Tuning a helical minibinder against a bacterial NTF2 family protein

How can a pair of helices cover a sheet whose surface is partly greasy and partly charged? Hiding nonpolar side chains from water is favorable, but polar groups that lose their water need new partners. That is the problem posed by this target, a bacterial nuclear transport factor 2 (NTF2) family protein, to a 67-residue minibinder.

Target sequence: MTDSERQATELLQEWMAAFNARDLPRWAATFNYPSVRLASGRLIIFESAASHRPDVFERLAGIGWDHSAWDHHRVINSSDDKVHFDTRFTRYRADGSIIGAYDSIYVVTRQDGHWGVAGRSSFAP

Starting binder sequence: MSLDELQAIVDEFVADLEEANIARARLRAEDPEEGEREARKIRRTFRVTRRLVRAYFRRLYRAAARQ

In silico complex, binder last:
Amino acid sequence: MTDSERQATELLQEWMAAFNARDLPRWAATFNYPSVRLASGRLIIFESAASHRPDVFERLAGIGWDHSAWDHHRVINSSDDKVHFDTRFTRYRADGSIIGAYDSIYVVTRQDGHWGVAGRSSFAP
Amino acid sequence: MSLDELQAIVDEFVADLEEANIARARLRAEDPEEGEREARKIRRTFRVTRRLVRAYFRRLYRAAARQ
Repeated sequence: MTDSERQATELLQEWMAAFNARDLPRWAATFNYPSVRLASGRLIIFESAASHRPDVFERLAGIGWDHSAWDHHRVINSSDDKVHFDTRFTRYRADGSIIGAYDSIYVVTRQDGHWGVAGRSSFAP
Repeated sequence: MSLDELQAIVDEFVADLEEANIARARLRAEDPEEGEREARKIRRTFRVTRRLVRAYFRRLYRAAARQ
């Protein structure tokens, strides 16, 4: 595992930790901007930290979400400043039952010394 | 950042996402023919995605031209 791969993996771990903490500023800081998300035939461009919906965690909690965990985040390809990950994470309810598991591709980049998510592709709604 | 610069960045990451999705499909395939079948589906999906990107930027360019 290269230094870039290690650092990008640590960035994905921080992304999940911030998400589980429901800490929007901390989570937004794990992206590089602009960041592109493809979800179920929809394109979303996050131009800045302010582009994230302020109610993102409330909306998920409304369907029973308590926390998420990575099932895996495997490197597909990497360079000094970019890593492509094959990922899967599971969303859990508070009682440990599963809401769903989601395969995605994450593109994590180093820009101006900062590692962050710059691209995501998910085929889950 | 200019709209041209933003569009170039978005186009680059869309290409990255397509490449990574195809690579994963080939790795997961039981044989090469399945992998190429899945790759063709992904390329079709990304042609649609690029149309969405163009539509998004056309709206931004139109708004910029008004003010």

Every structure and binding verdict here comes from computation rather than experiment. Each variant is made from the best design so far and compared with it. Mutations always belong to the binder, and target residues are identified as such.

Problem: Is R24H predicted to let the binder engage the target more strongly?

Solution: No, less strongly, so R24 stays. From the first helix, arginine forms a salt bridge with target D86 and a hydrogen bond to the backbone of target S104. Histidine still hydrogen-bonds to target D86, but the charge pair and backbone bond disappear. It is probably too short and too weakly charged to replace arginine.

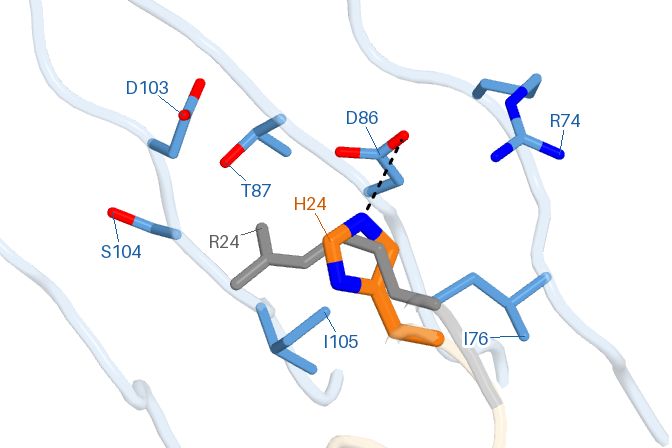
R24H near target D86, S104 and I105, with the old side chain gray, the new one orange and target residues blue. The close-ups each come from a single predicted structure, whose polar contacts are dashed; only those that persist from model to model count as bonds in the text.

Problem: Pick the word for the R24Y variant's predicted binding: stronger or weaker?

Solution: Weaker, and arginine remains. Tyrosine touches target I76 and hydrogen-bonds to target D86, while giving up the salt bridge and the contacts with target S104 and I105. Taken with histidine, this suggests that a neutral hydrogen bond cannot stand in for a long, positive side chain.

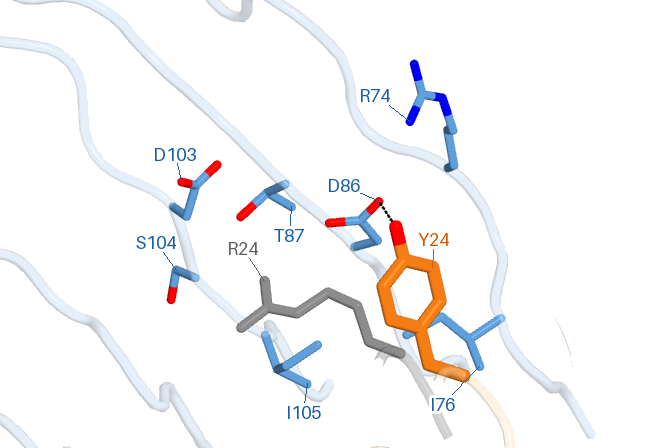
R24Y beside target I76, D86, S104 and I105.

Problem: Tell me if N21Y compromises modelled binding.

Solution: No, it is intact, though no better, so N21 stays. This first-helix asparagine hydrogen-bonds to target S121. Tyrosine also makes that bond and adds contact with target I105, but the salt bridge from binder E12 to target K82 is lost. The gains and losses may cancel.

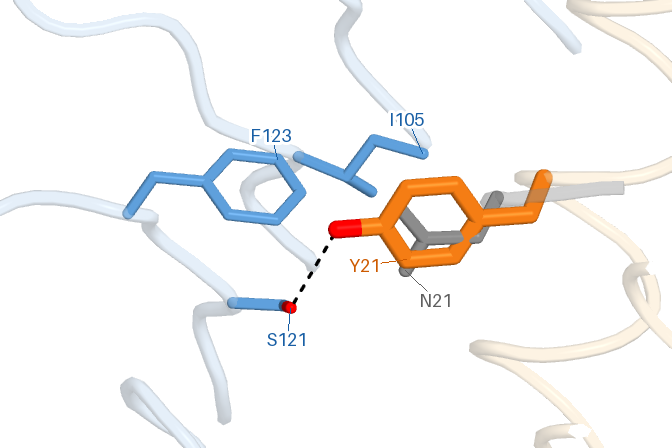
N21Y with target I105, S121 and F123.

Problem: Does the L17N variant represent an improvement in predicted binding?

Solution: No, a regression, and it is set aside. Leucine sits midway along the first helix, nestled against target L38, I105, V107, R120 and S121. Asparagine trades that packing for a hydrogen bond to target S121. Burying a polar amide among such greasy neighbors probably costs more than the bond repays.

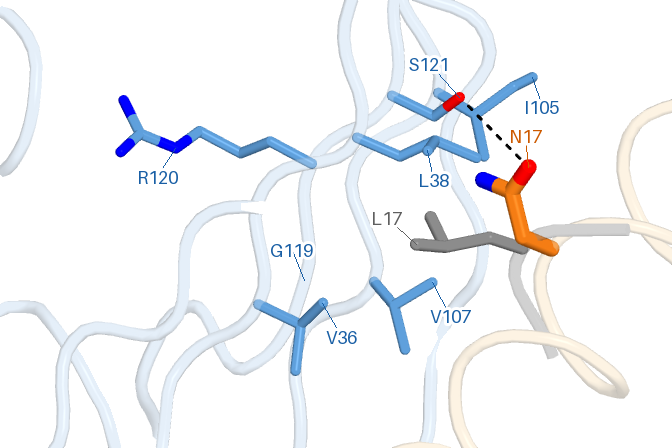
L17N among target L38, I105, V107 and S121.

Problem: In the model, will L60K let the binder engage the target more strongly?

Solution: Yes, more strongly, and L60K is carried forward. Leucine at this second-helix position has no steady partner on the target, whereas lysine forms a salt bridge with target E47. The likely benefit is a new charge pair with an acidic loop residue, supplied by a position that was otherwise idle at the interface.

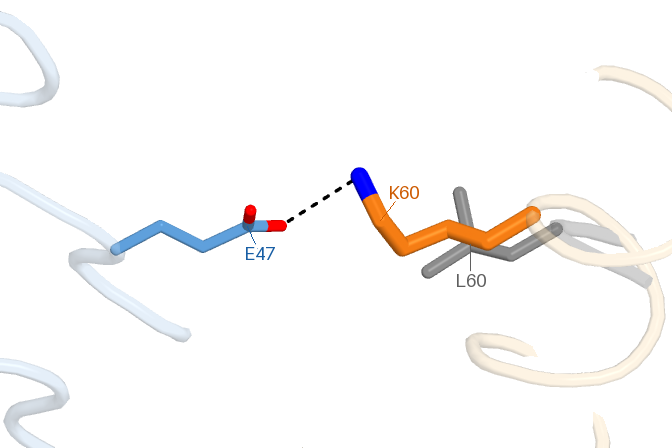
L60K and target E47.

Problem: Which word fits the V53T variant's computed binding: stronger or weaker?

Solution: Neither; about equal, so V53 stays. Valine on the second helix rests against target L43. Threonine has a similar branched shape, with a hydroxyl in place of a methyl, and only grazes that leucine. Loosening this contact appears to cost little.

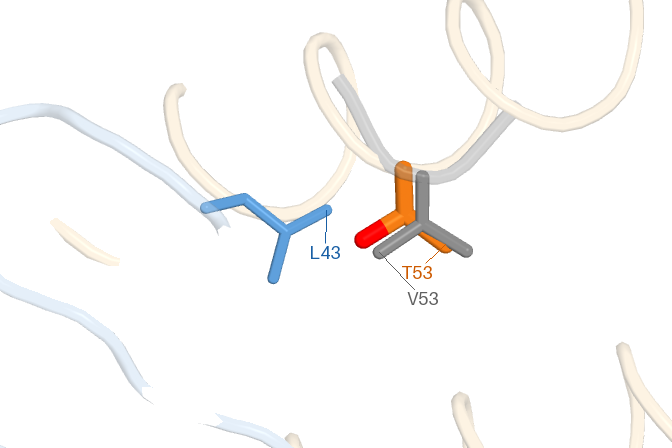
V53T next to target L43.

Problem: Tell me if D16V is expected to compromise binding.

Solution: Yes, severely, and D16 is kept. This first-helix aspartate forms a salt bridge with target K82 and lies against target H84 and V107. Valine retains the latter contacts but loses the lysine, and binder E12 loses its own bridge to it. Leaving target K82 without these polar partners plausibly explains the large drop.

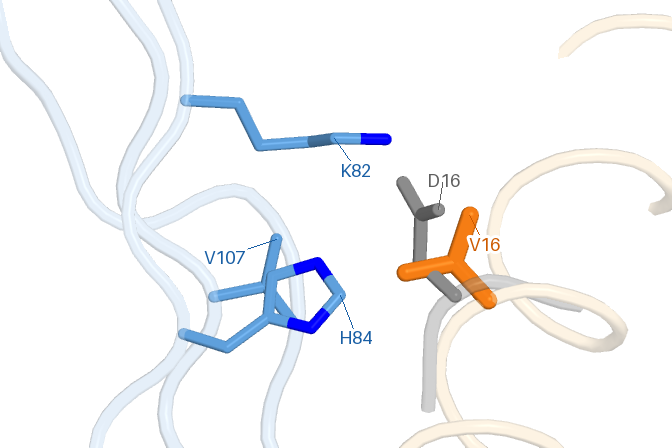
D16V facing target K82, H84 and V107.

Problem: Does the A20I variant improve predicted binding to the target?

Solution: No, it is a large regression, so A20 stays. Alanine on the first helix fits against target H84 and I105. Isoleucine touches the same residues, but the binder shifts on the target, and binder L6 parts from target P34 and E47. The gap seems too narrow for a bulky, branched side chain.

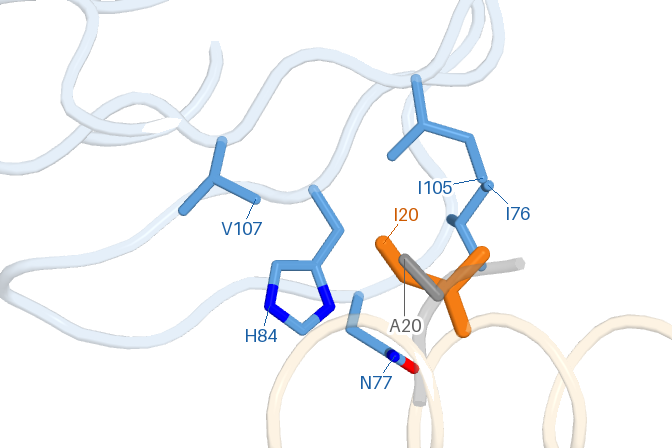
A20I near target I76, H84 and I105.

Problem: Will L6A give the binder a stronger predicted hold on the target?

Solution: Yes, a stronger one, and L6A joins L60K. Leucine near the start of the first helix contacts target P34 and E47, while alanine merely brushes the proline. Elsewhere, binder M1 settles against target P34, and binder D16 gains a hydrogen bond to target H84. The helix may seat better, since the contacts at position 6 alone do not explain the gain.

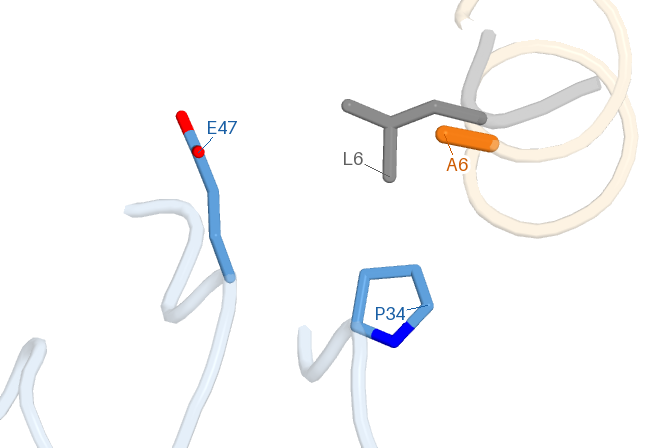
L6A beside target P34 and E47.

Problem: Stronger or weaker: how is the A20N variant expected to bind?

Solution: Far weaker, and it is dropped. Alanine lies against target H84 and I105, but with asparagine the binder cannot be placed reliably, so there are no new contacts to interpret. A larger polar residue and a larger nonpolar one both fare badly, which points to size as the constraint.

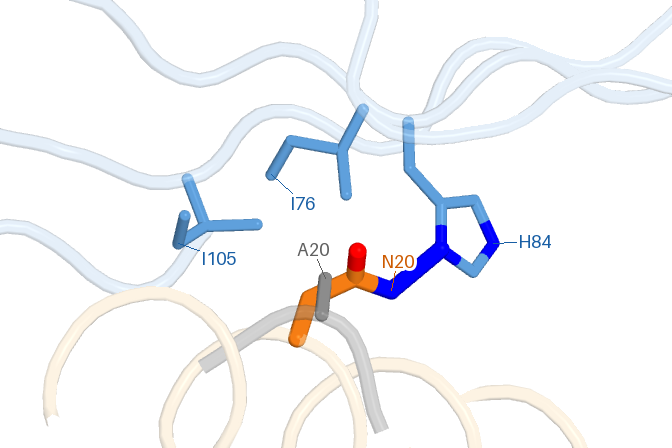
A20N with target I76, H84 and I105.

Problem: Tell me whether D16S compromises computed binding.

Solution: Yes, by a wide margin, so aspartate remains. Serine hydrogen-bonds to target K82 and still touches target V107, but it loses the salt bridge along with the packing and hydrogen bond at target H84. In this design, the short, neutral side chain apparently cannot make up the difference.

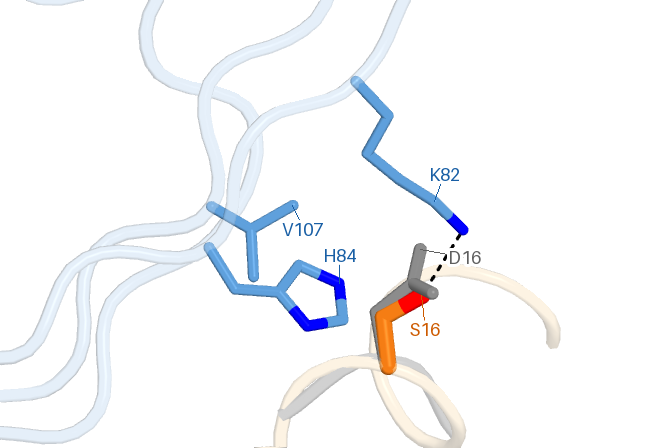
D16S near target K82, H84 and V107.

Problem: Is the F13T variant an improvement in modelled binding?

Solution: Yes, an improvement, and the best design so far becomes L6A+F13T+L60K. Phenylalanine on the first helix contacts target T109 and A118, whereas threonine meets target V36 and A118. A compact, branched side chain may fit this part of the sheet more comfortably than a large ring, although so modest a change in contacts leaves the reason uncertain.

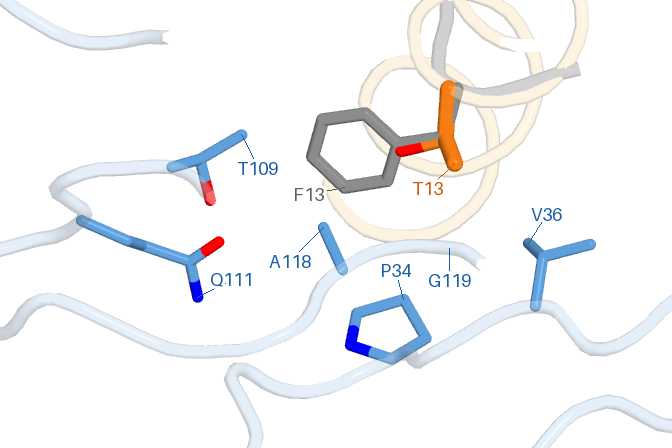
F13T among target V36, T109 and A118.

Problem: Is L52D expected to let the binder engage the target more strongly?

Solution: No, about as strongly, and L52 stays. Leucine on the second helix leans on target L43, and so does aspartate. Tolerance of such a sharp chemical change suggests that the position lies at the rim, where a carboxylate can remain in water.

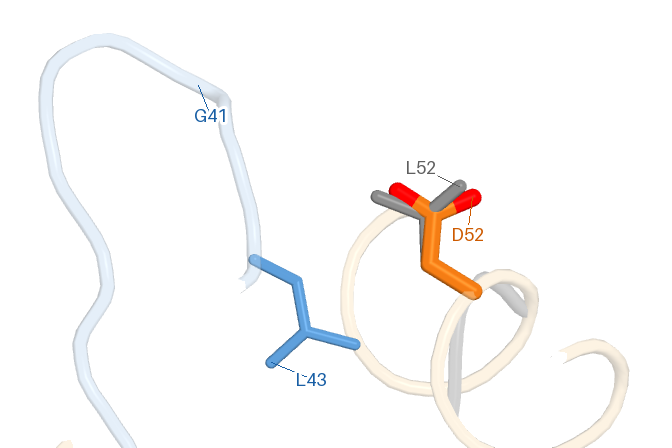
L52D beside target G41 and L43.

Problem: Choose a word for the L17A variant's predicted binding: stronger or weaker?

Solution: Neither; about equal, so leucine is retained. It spans a broad patch including target V36, L38, I105 and V107, while alanine only skims target L38, V107 and S121. Binder E12 gains packing against target K82, and binder D16 loses its hydrogen bond to target H84. These contacts do not explain the tolerance, but the earlier L17N result hints that polarity matters more here than size.

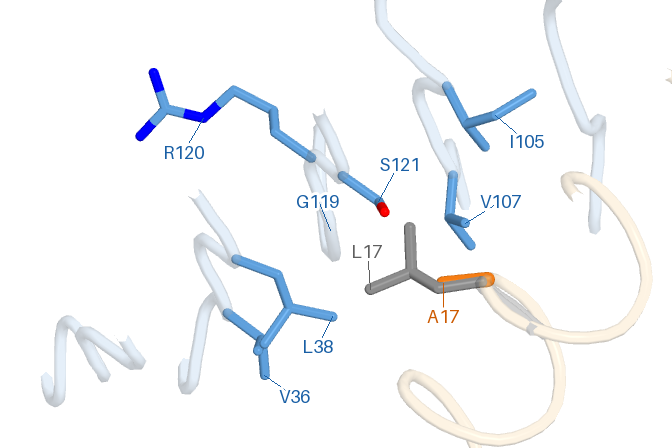
L17A among target V36, L38, I105, V107 and S121.

Problem: Tell me if Y56K compromises predicted binding.

Solution: No, it holds at about the same level, and Y56 stays. The second-helix tyrosine lies against target I45 and E47 and hydrogen-bonds to the glutamate. Lysine instead runs along target L43 and I45, forming no salt bridge. Its hydrocarbon stem may replace enough of the ring's packing, while binder K60 still pairs with target E47.

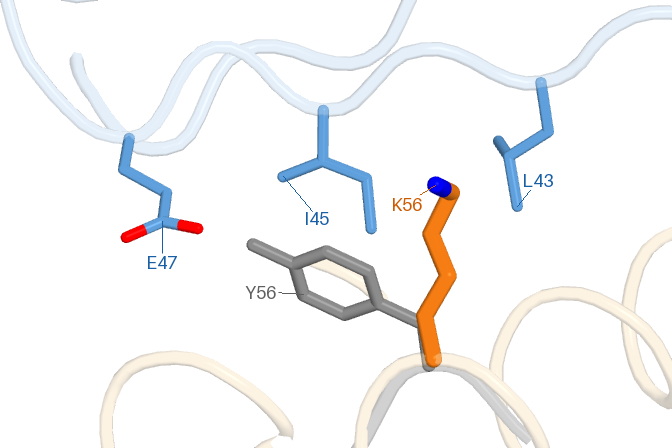
Y56K with target L43, I45 and E47.

Problem: With F13T now in place, does D16S represent an improvement in computed binding?

Solution: No; it is neither better nor worse, and D16 stays. Serine again exchanges the salt bridge to target K82 for a hydrogen bond and loses the hydrogen bond to target H84. This time, however, it stays in contact with that histidine. The smaller residue at binder position 13, a helical turn away, may allow this. A mutation's effect can depend heavily on its neighbors.

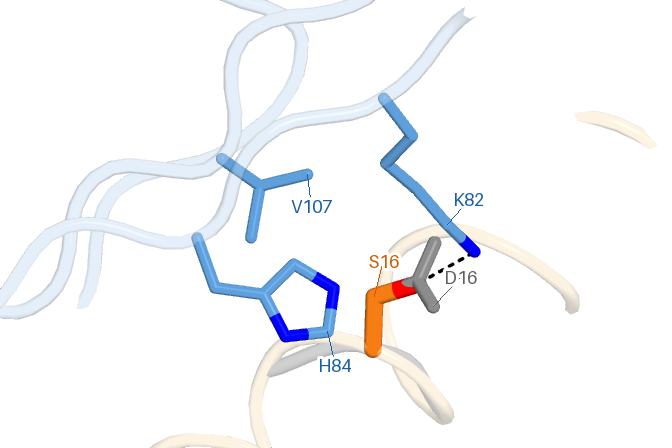
D16S alongside target K82, H84 and V107.

Problem: Will E19Q let the modelled binder engage the target more strongly?

Solution: No, about as strongly, so E19 remains. Glutamate on the first helix makes only glancing contact with target N77 and H84, and glutamine does likewise. With no salt bridge to the target at stake, removing the charge presumably matters little.

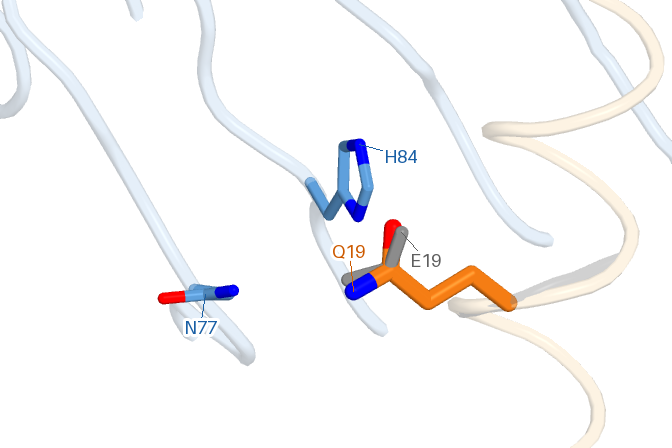
E19Q near target N77 and H84.

Problem: Is the A6F variant's predicted binding stronger or weaker?

Solution: Neither; about equal, and alanine is kept. Where alanine just reaches target P34, phenylalanine covers target P34, I45 and E47. Meanwhile binder T13 loses contact with target A118, and binder Y56 loses its packing against target E47, perhaps offsetting the gain. Small size alone is therefore unlikely to explain the earlier benefit of L6A.

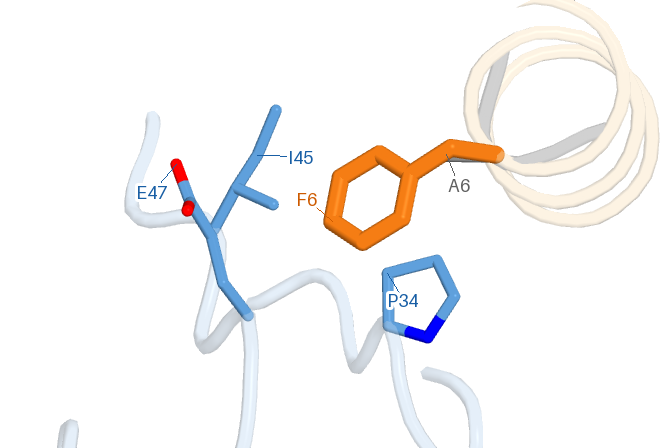
A6F beside target P34, I45 and E47.

Problem: Tell me if N21S compromises binding in the model.

Solution: No, it is essentially unchanged, and N21 stays. Serine gives up the hydrogen bond to target S121 and only grazes target I105. Since asparagine, tyrosine and serine all fare similarly, that bond seems dispensable.

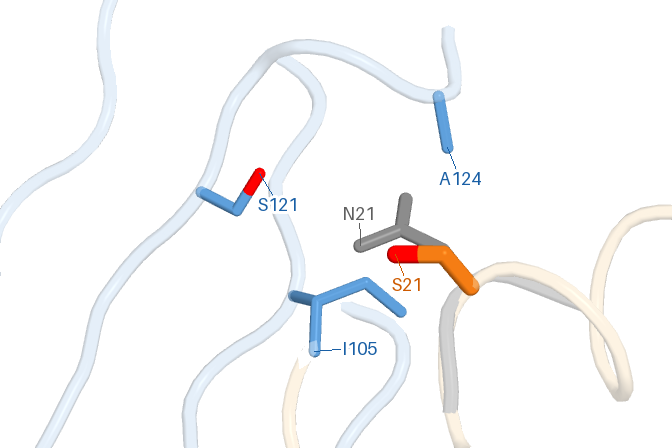
N21S with target I105, S121 and A124.

The best design overall is L6A+F13T+L60K. Its predicted binding is far better than that of the starting design, and its interface is modelled with confidence.

Final binder sequence: MSLDEAQAIVDETVADLEEANIARARLRAEDPEEGEREARKIRRTFRVTRRLVRAYFRRKYRAAARQ

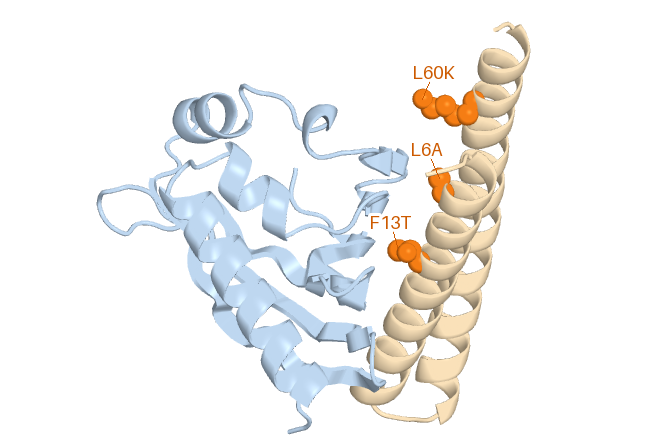
The whole final complex, with the target pale blue, the binder pale orange and the side chains of L6A+F13T+L60K as orange spheres.

What does this target want from a binder? The predictions favor a first helix lying close to the sheet, with complementary charges around it. Binder position 24 does best with arginine, which reaches target D86 and the S104 backbone. Aspartate is the dependable choice at position 16, facing target K82 and H84, with serine tolerated only once T13 is present. Position 20 calls for a side chain as small as alanine, and position 13 prefers threonine to phenylalanine. Position 17 suits a nonpolar residue, either leucine or alanine, and position 6 does better with alanine than leucine, though phenylalanine also serves.

On the second helix, which covers target L38, L43 and I45, the predictions favor lysine at position 60 to pair with target E47. Across the binder, positions 19, 21, 52, 53 and 56 accept the substitutions tried. The changes that the models discourage are added bulk at 20, valine at 16, a polar amide at 17, and a ring in place of the arginine at 24.